# Antibody Fv design against a Caudoviricetes coil containing protein

The target was a coil containing protein from unclassified Caudoviricetes, possibly a single domain of it.

Target sequence: MKDYLAMMLDGASMIMTGNGKYHILYKGVKHELDVFDASRIRKHPSIKKSRSNVWVQRKPRFRSGAQRYF

Starting Fv, with heavy (HC) and light (LC) chains each numbered sequentially: VH: EVQLVESGGDLVKPGGSLKLSCAASGFTFSNWAMSWVRQTPDKRLEWVATISDDGSKTYYPDTVKGRFTISRDNAKNTLYLQMSSLKSEDTAMYYCTRFMGQGNIGLGAVNYWGQGTSVTVSS VL: NIMMTQSPSSLAVSAGEKVTMNCKSSQSLYDSELKENLLAWYQQKPGQSPKLLIYWASRRISGVPDRFTGSGSGTDFTLTISSVQTEDLAVYYCHQSYNGAITTFGGGTKLEIK

The predicted pose of the binder on its target:
Amino acid sequence: MKDYLAMMLDGASMIMTGNGKYHILYKGVKHELDVFDASRIRKHPSIKKSRSNVWVQRKPRFRSGAQRYF
Amino acid sequence: EVQLVESGGDLVKPGGSLKLSCAASGFTFSNWAMSWVRQTPDKRLEWVATISDDGSKTYYPDTVKGRFTISRDNAKNTLYLQMSSLKSEDTAMYYCTRFMGQGNIGLGAVNYWGQGTSVTVSS
Amino acid sequence: NIMMTQSPSSLAVSAGEKVTMNCKSSQSLYDSELKENLLAWYQQKPGQSPKLLIYWASRRISGVPDRFTGSGSGTDFTLTISSVQTEDLAVYYCHQSYNGAITTFGGGTKLEIK
Repeated sequence: MKDYLAMMLDGASMIMTGNGKYHILYKGVKHELDVFDASRIRKHPSIKKSRSNVWVQRKPRFRSGAQRYF
Repeated sequence: EVQLVESGGDLVKPGGSLKLSCAASGFTFSNWAMSWVRQTPDKRLEWVATISDDGSKTYYPDTVKGRFTISRDNAKNTLYLQMSSLKSEDTAMYYCTRFMGQGNIGLGAVNYWGQGTSVTVSS
Repeated sequence: NIMMTQSPSSLAVSAGEKVTMNCKSSQSLYDSELKENLLAWYQQKPGQSPKLLIYWASRRISGVPDRFTGSGSGTDFTLTISSVQTEDLAVYYCHQSYNGAITTFGGGTKLEIK
């Protein structure tokens, strides 16, 4: 399995097109995701929806007492 | 292409001071937290310092706290490590590293490493 | 501090063989908010800087061959190379960042190819 999550963490966005297909553009390469991989990205706690068809990395927050975030 | 290039490593005597620099390119430097990691002659890796993306938070292990200061200049895309009161156990290759994930500190990994700059503390 | 212990300290195998190396932490590395184990594996080939192979215990970085597999959870983690290649000669380090910026590395496992 390609590591799409690492691409997202490196600043890429995942985009759903009008035909319901998902892709990530990373370092000039278009990566089309199957429905299972796209679902895993959308549901991961490090990922947020930026617009109706765009997902990006969630910026972490420092949490008191644990140096944790999300 | 992400690049991290360290400089400023040298031979110094115990009690001396040294400032390391790391020039960053190929990414928006101000969006990422950065760290220094050193490798001692026995090949052990040791975390040395971490700084947040905007420079507002710094972190050190007890082994260097009070002697080392991490800093950054986001306008110059440069990370620094000011070392003082140097000891023989500070002898190591010092690596500039970038944390995985924008704004992340301690997301389980550093994903880019420079080539390192060598510091030797010897009488 | 979270102590990281790697074993074995070194091993030698022939090309094509399967190798397993272990990393144990003194406390759980599982983050219930992120739902990930905050452990990474690095490869350092002779004369080179370390390179990230695996993050969050089991996730390969893009470009890392499929023969590298990270597994485990909690306190016990494993790096497996299913069919060792000559270019895999390196020291392998595990690394925790469960406490955020306060991180520790294991002592390394040196892999040699006969």

All structures and effects came from computational prediction, and none was measured.

Round 1. HC Lys57Val was tried on the starting design, and predicted affinity improved. Both side chains at this CDR-H2 position packed against target Phe62. New contacts appeared elsewhere, from HC Tyr59 to target Ala66, HC Gln102 to target Lys59 and HC Ile105 to target Arg68, so the benefit may have come from a resettling of the loops. This variant became the template, the best design so far.

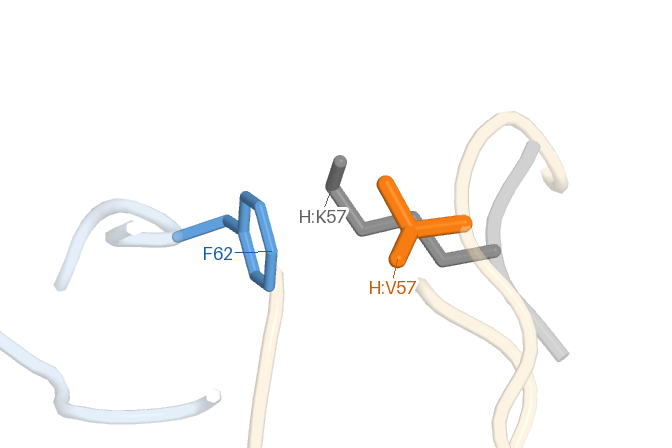
HC Lys57Val beside target Phe62, with the old side chain gray, the new one orange and target residues blue. In every panel, a dashed line is a polar contact in that particular model; some don't hold up in repeat predictions, and the text doesn't count them.

Round 2. The predicted effect of HC Ile105Val was that binding got neither stronger nor weaker. In CDR-H3, isoleucine had packed against target Arg68, while the shorter valine also lay against target Pro60 and Phe62. The wider contact brought no clear benefit, and the template was kept.

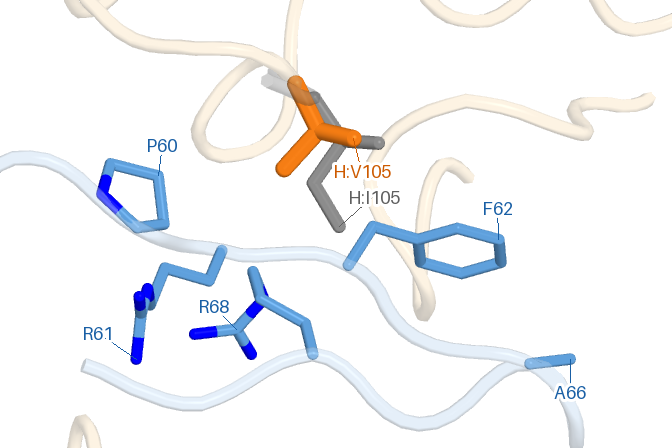
HC Ile105Val with target Pro60, Phe62 and Arg68.

Round 3. The LC Leu38Phe/Arg59Lys/Ser62Asp variant was modelled as a much weaker binder and was dropped. It could not be placed reliably on the target. In the template, Leu38 of CDR-L1 had grazed target Arg68, Arg59 of CDR-L2 had rested on target Leu5, and Ser62 had made no lasting contact. Added bulk, altered packing or the new negative charge could each have been responsible.

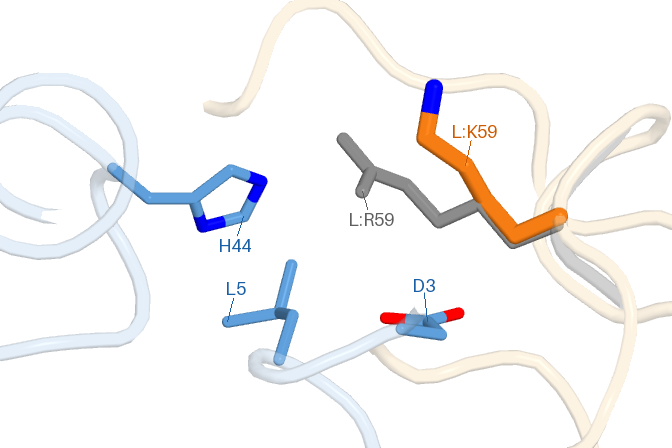
LC Arg59Lys overlaid on the template's pose, near target Asp3, Leu5 and His44.

Round 4. The predicted effect of HC Leu107Phe/LC Asp31Leu on binding was a large reduction, with no dependable binding mode. HC Leu107 in CDR-H3 had nestled against target Gln57, Pro60 and Phe70, where an aromatic ring may not have fitted. LC Asp31 in CDR-L1 had formed a salt bridge with target Arg68, which leucine cannot do. The two effects could not be separated, and neither replacement was kept.

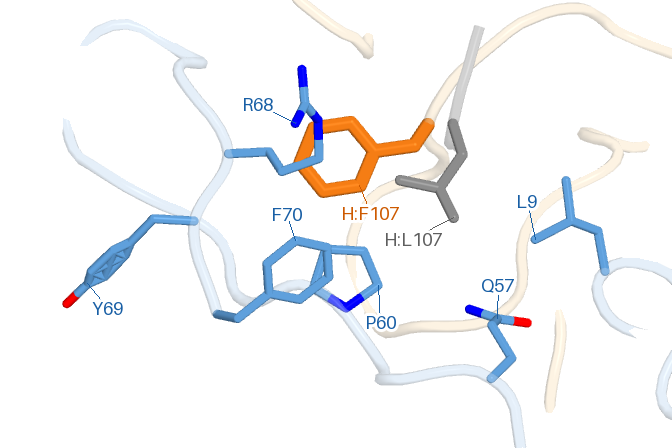
HC Leu107Phe overlaid on the template's pose, among target Gln57, Pro60 and Phe70.

Round 5. HC Asn104Asp/Asn111Thr with LC Ser97Gly was predicted to make the binder more potent, and all three entered the template. In CDR-H3, Asn104 had packed against target Arg61 and Phe62. Aspartate kept only the Arg61 contact, where its charge was plausibly welcome, and Thr111 gave up a faint touch on target Asp10. In CDR-L3, Gly97 made a backbone hydrogen bond to target Arg68, whereas serine had no regular contact. HC Trp32 and Tyr112 gained packing on target Gly11 and Asp10 respectively, while LC Arg59 left target Leu5. No single replacement could be credited.

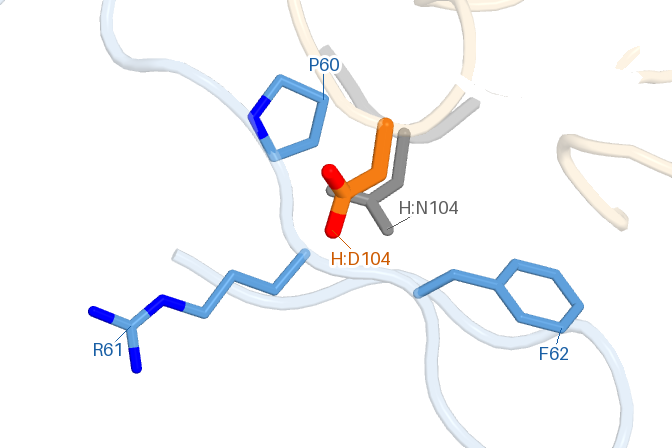
HC Asn104Asp with target Pro60, Arg61 and Phe62.

Round 6. HC Ile105Val, applied to the new template, greatly destabilized the modelled complex and was not adopted. Isoleucine had by now packed against target Pro60, Phe62 and Arg68, and with valine the binding mode became uncertain. The same replacement had been neutral in round 2, so its effect apparently depended on the surrounding sequence in a way the contacts did not explain.

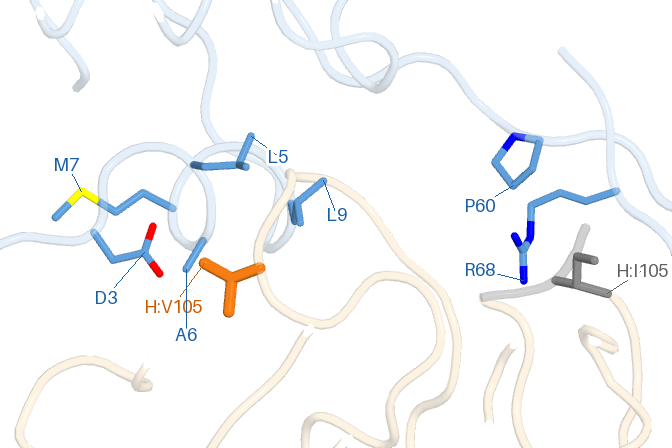
HC Ile105Val overlaid on the template's pose, with target residues including Pro60 and Arg68.

Round 7. With LC Tyr55Lys, predicted affinity fell sharply and no reliable complex emerged. This framework tyrosine had hydrogen-bonded to target Asp3 and packed against both Asp3 and the helical Ala6. Lysine could in principle pair with aspartate, but it probably could not replace the flat, rigid surface of the ring. Tyrosine stayed.

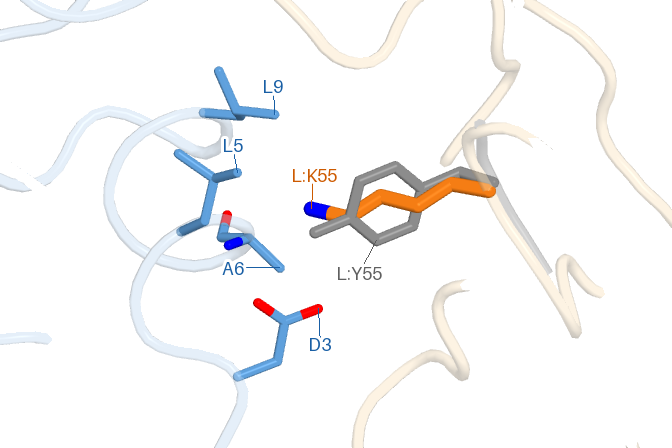
LC Tyr55Lys overlaid on the template's pose, beside target Asp3, Leu5, Ala6 and Leu9.

Round 8. The predicted effect of HC Gly103Tyr with LC Asp31Asn/Trp56Asp was far weaker binding, and the set was discarded. No convincing placement was found. HC Gly103 in CDR-H3 had skimmed target Lys59 and Pro60, perhaps leaving little room for a ring. LC Asn31 lacked the charge for the salt bridge to target Arg68. In CDR-L2, a small charged residue replaced the tryptophan that had covered target Leu5, Leu9 and His44. Any of these might have sufficed.

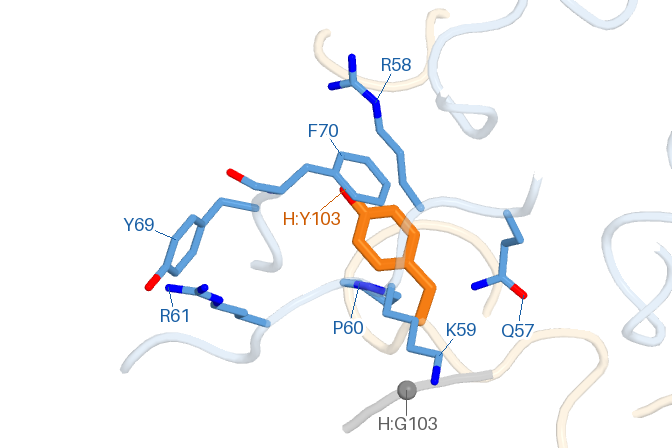
HC Gly103Tyr overlaid on the template's pose, near target Gln57, Lys59 and Pro60.

Round 9. The HC Gly103Ser/Tyr112Met variant with LC Tyr98His was modelled as a far weaker binder, with no settled position on the target. Serine added only a little bulk near target Lys59 and Pro60, though it may have restricted the loop backbone. Methionine lacked the hydroxyl and ring with which HC Tyr112 of CDR-H3 had engaged target Asp10. LC Tyr98 of CDR-L3 had bonded to target Arg68 through its backbone, so the role of its side chain was unclear. The template was unchanged.

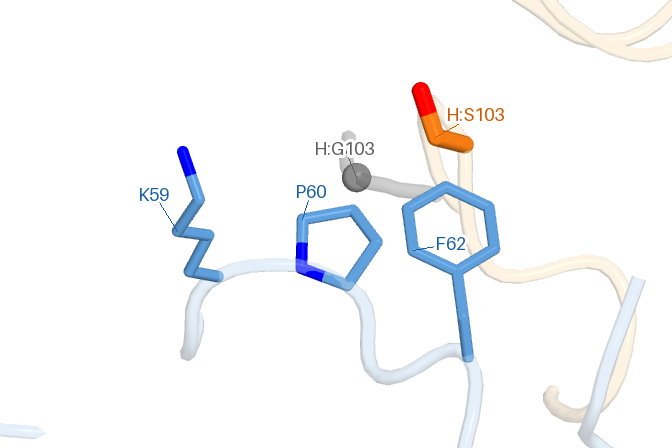
HC Gly103Ser with target Lys59, Pro60 and Phe62.

Round 10. Judged against the template, the computed effect of LC Leu34Phe was a large reduction in binding. The CDR-L1 leucine had fitted against target Ser46 and Phe70, and the variant could not be positioned with confidence. Since both side chains are hydrophobic, size or shape was the likely problem. Leucine was retained.

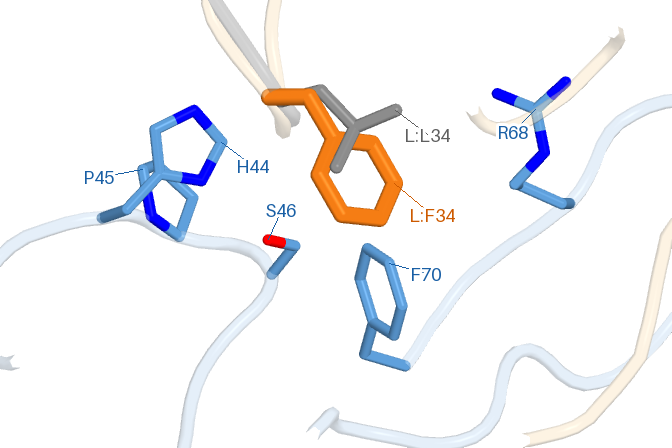
LC Leu34Phe overlaid on the template's pose, near target His44, Ser46 and Phe70.

Round 11. HC Val57Lys/Val110Leu was expected to render the binder more potent, and this variant became the template. Val57 had by then lost its hold on the target, whereas the restored lysine packed against target Phe62 and hydrogen-bonded to its backbone. Position 110 in CDR-H3 made no consistent contact with either side chain, and LC Arg59 returned to target Leu5. Lysine's reach may have helped in this setting, although valine had been preferred in round 1 and an indirect contribution from Leu110 could not be excluded.

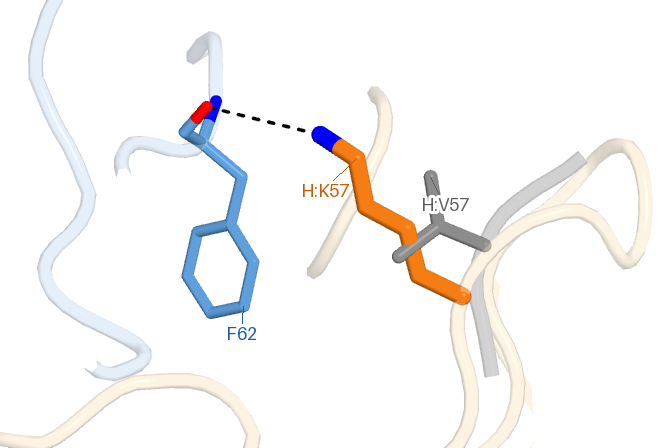
HC Val57Lys beside target Phe62.

Round 12. HC Phe99Leu/LC Ala101Gly left the predicted stability of the complex about the same, and the pair was not carried forward. HC position 99 in CDR-H3 stayed off the target before and after. In CDR-L3, glycine removed the methyl group with which Ala101 had touched target Phe62, suggesting that this contact was minor or its loss was offset.

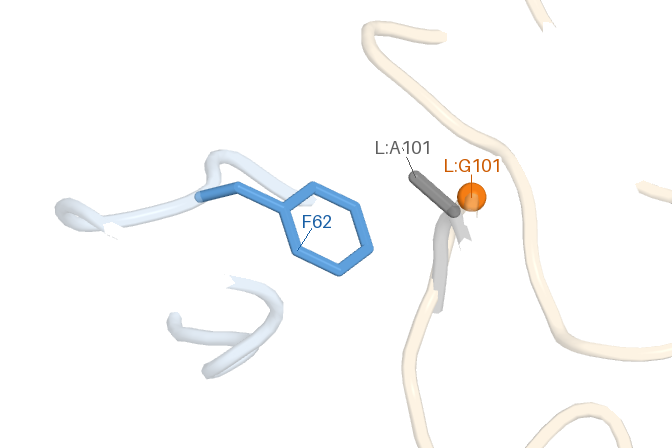
LC Ala101Gly beside target Phe62.

Round 13. With HC Asn31Ser/Ala33Gly/Ile105Val and LC Ala101Gly, predicted affinity improved, and all four joined the template. The CDR-H1 positions 31 and 33 did not engage the target in either form. Val105 packed against target Phe62 as isoleucine had, and LC Gly101 again gave up its contact there. The contacts did not account for the gain. Smaller residues on both sides of HC Trp32 may have helped that loop settle, but this was not tested alone.

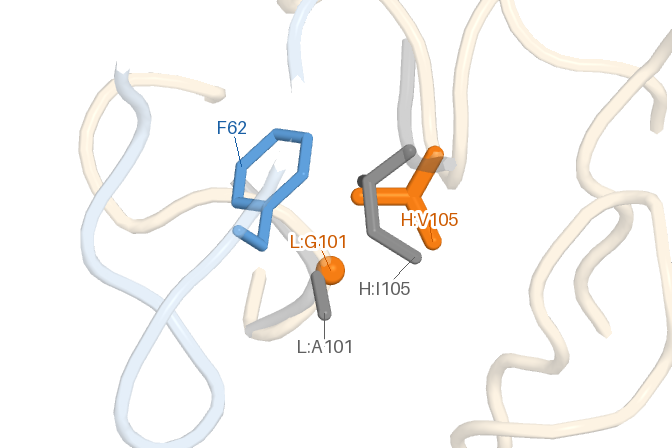
HC Ile105Val and LC Ala101Gly around target Phe62.

Round 14. The computed effect of HC Tyr112Asp was much weaker binding, so tyrosine was kept. It had packed against target Asp10 and hydrogen-bonded to it, while aspartate made no lasting contact and was probably repelled by the like charge. HC Trp32 also lost target Gly11, and LC Tyr55 lost its packing and hydrogen bond at target Ala6. The modelled grip seemed to loosen along this stretch of the helix.

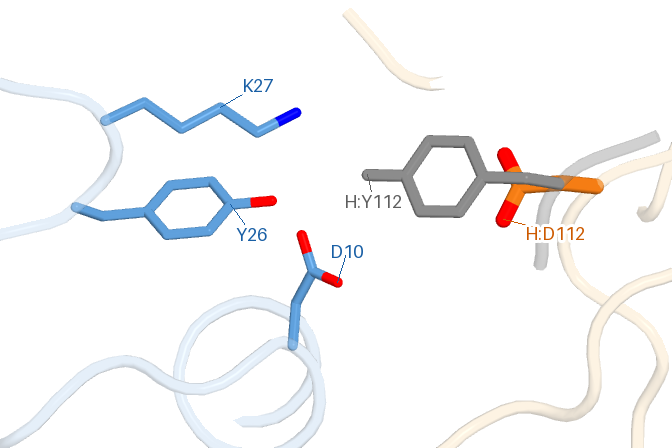
HC Tyr112Asp with target Asp10, Tyr26 and Lys27.

Round 15. The LC Gly100Ala variant was modelled as seemingly no different as a binder, and the template stood. The CDR-L3 glycine had only brushed target Phe62, Ala66 and Arg68. Alanine packed against Phe62 and Ala66 and formed a backbone-to-backbone hydrogen bond with Ala66. HC Gly106 gained a backbone hydrogen bond to target Arg68, but HC Asp104 lost its packing on target Arg61, so gains and losses may have cancelled.

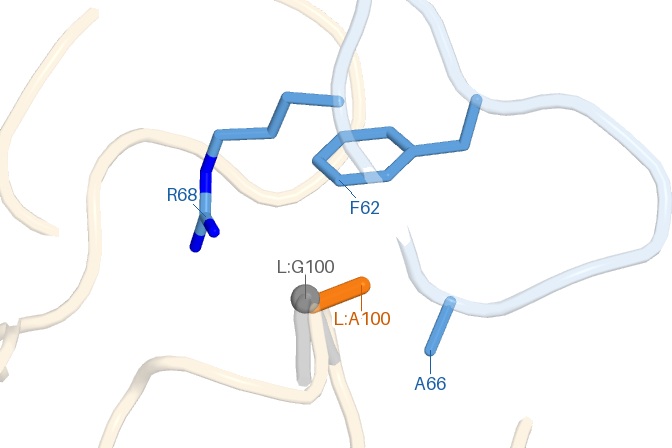
LC Gly100Ala with target Phe62, Ala66 and Arg68.

Round 16. The predicted effect of LC Gly97Leu on binding was a reduction, and glycine remained. By this stage Gly97 only lightly touched target Arg68, and leucine made no regular contact. LC Tyr55 lost its packing on target Leu9, although HC Asp104 gained a backbone-to-backbone hydrogen bond with target Pro60. A bulky residue here, unlike glycine or the original serine, may have nudged the neighbouring loops.

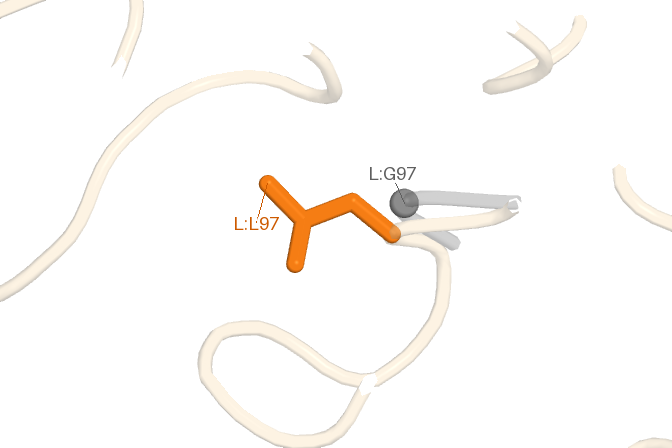
Close-up of LC Gly97Leu, with no target residue near enough to be drawn.

Round 17. HC Gly101Tyr/Gly106Glu was predicted to leave the binder far less potent and was set aside. The modelling produced no trustworthy complex. Gly101 had formed a backbone-to-backbone hydrogen bond with target Leu9, and Gly106 had lain lightly against target Pro60, Phe62 and Arg68. Side chains at either CDR-H3 position may have blocked this close approach, despite the positive charge available to glutamate.

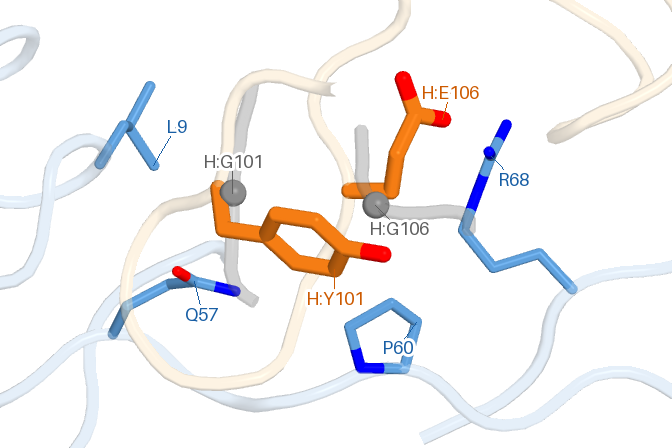
HC Gly101Tyr/Gly106Glu overlaid on the template's pose, with target Leu9, Gln57, Pro60 and Arg68.

Round 18. HC Gly103Ile/LC Glu36Gln strongly destabilized the predicted complex, leaving no well-defined binding mode, and was not kept. HC Gly103 had sat just within reach of target Lys59, Pro60 and Phe62. LC Glu36 in CDR-L1 had packed against target His44 and hydrogen-bonded to it, and glutamine kept the shape but removed the charge. Every variant that replaced Gly103 had fared badly, which suggested a need for glycine, though each also carried other replacements.

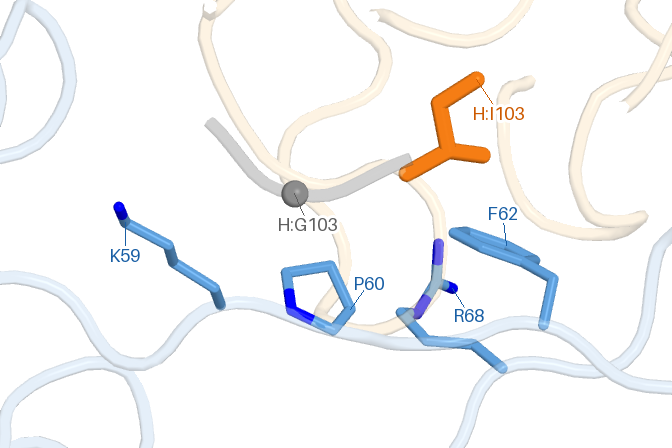
HC Gly103Ile overlaid on the template's pose, near target Lys59, Pro60, Phe62 and Arg68.

The best design overall was the template from round 13, which had a confidently modelled interface and was predicted to bind far better than the start. It carried HC Asn31Ser/Ala33Gly/Asn104Asp/Ile105Val/Val110Leu/Asn111Thr and LC Ser97Gly/Ala101Gly, with HC position 57 back at lysine.

Final sequence: VH: EVQLVESGGDLVKPGGSLKLSCAASGFTFSSWGMSWVRQTPDKRLEWVATISDDGSKTYYPDTVKGRFTISRDNAKNTLYLQMSSLKSEDTAMYYCTRFMGQGDVGLGALTYWGQGTSVTVSS VL: NIMMTQSPSSLAVSAGEKVTMNCKSSQSLYDSELKENLLAWYQQKPGQSPKLLIYWASRRISGVPDRFTGSGSGTDFTLTISSVQTEDLAVYYCHQGYNGGITTFGGGTKLEIK

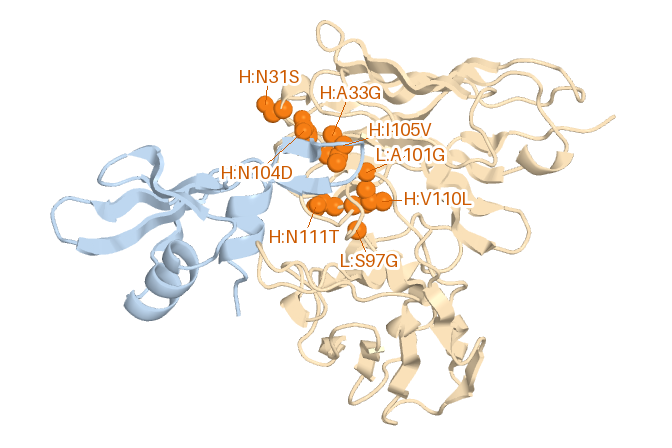
The whole final complex, with the target pale blue, the binder pale orange and side chains that differ from the start as orange spheres.

On the target's helix, the predictions favored aromatic cover combined with hydrogen bonding. LC Tyr55 met target Asp3, Ala6 and Leu9, and HC Tyr112 met target Asp10. Giving either position a charged side chain was very costly on its own. LC Trp56 and HC Met100 added nonpolar packing on target Leu9, while HC Trp32 and the salt bridge from HC Arg98 enclosed target Asp10.

Elsewhere, the predictions favored leucine-sized side chains at LC 34 and HC 107 around target Phe70, and acidic ones at LC 31, LC 36 and HC 104, facing target Arg68, His44 and Arg61 respectively. Glycine appeared to suit HC 101, 103 and 106, where CDR-H3 ran close to the target, and a small residue suited LC 97. Of these preferences, only those at LC 34 and LC 97 were tested singly. Around target Phe62, the preferred residues at HC 57 and 105 varied with the rest of the sequence, and extra contacts did not reliably help. Overall, the predictions argued against removing the aromatic anchors, neutralizing the acidic contacts or adding bulk to the closely fitted loops.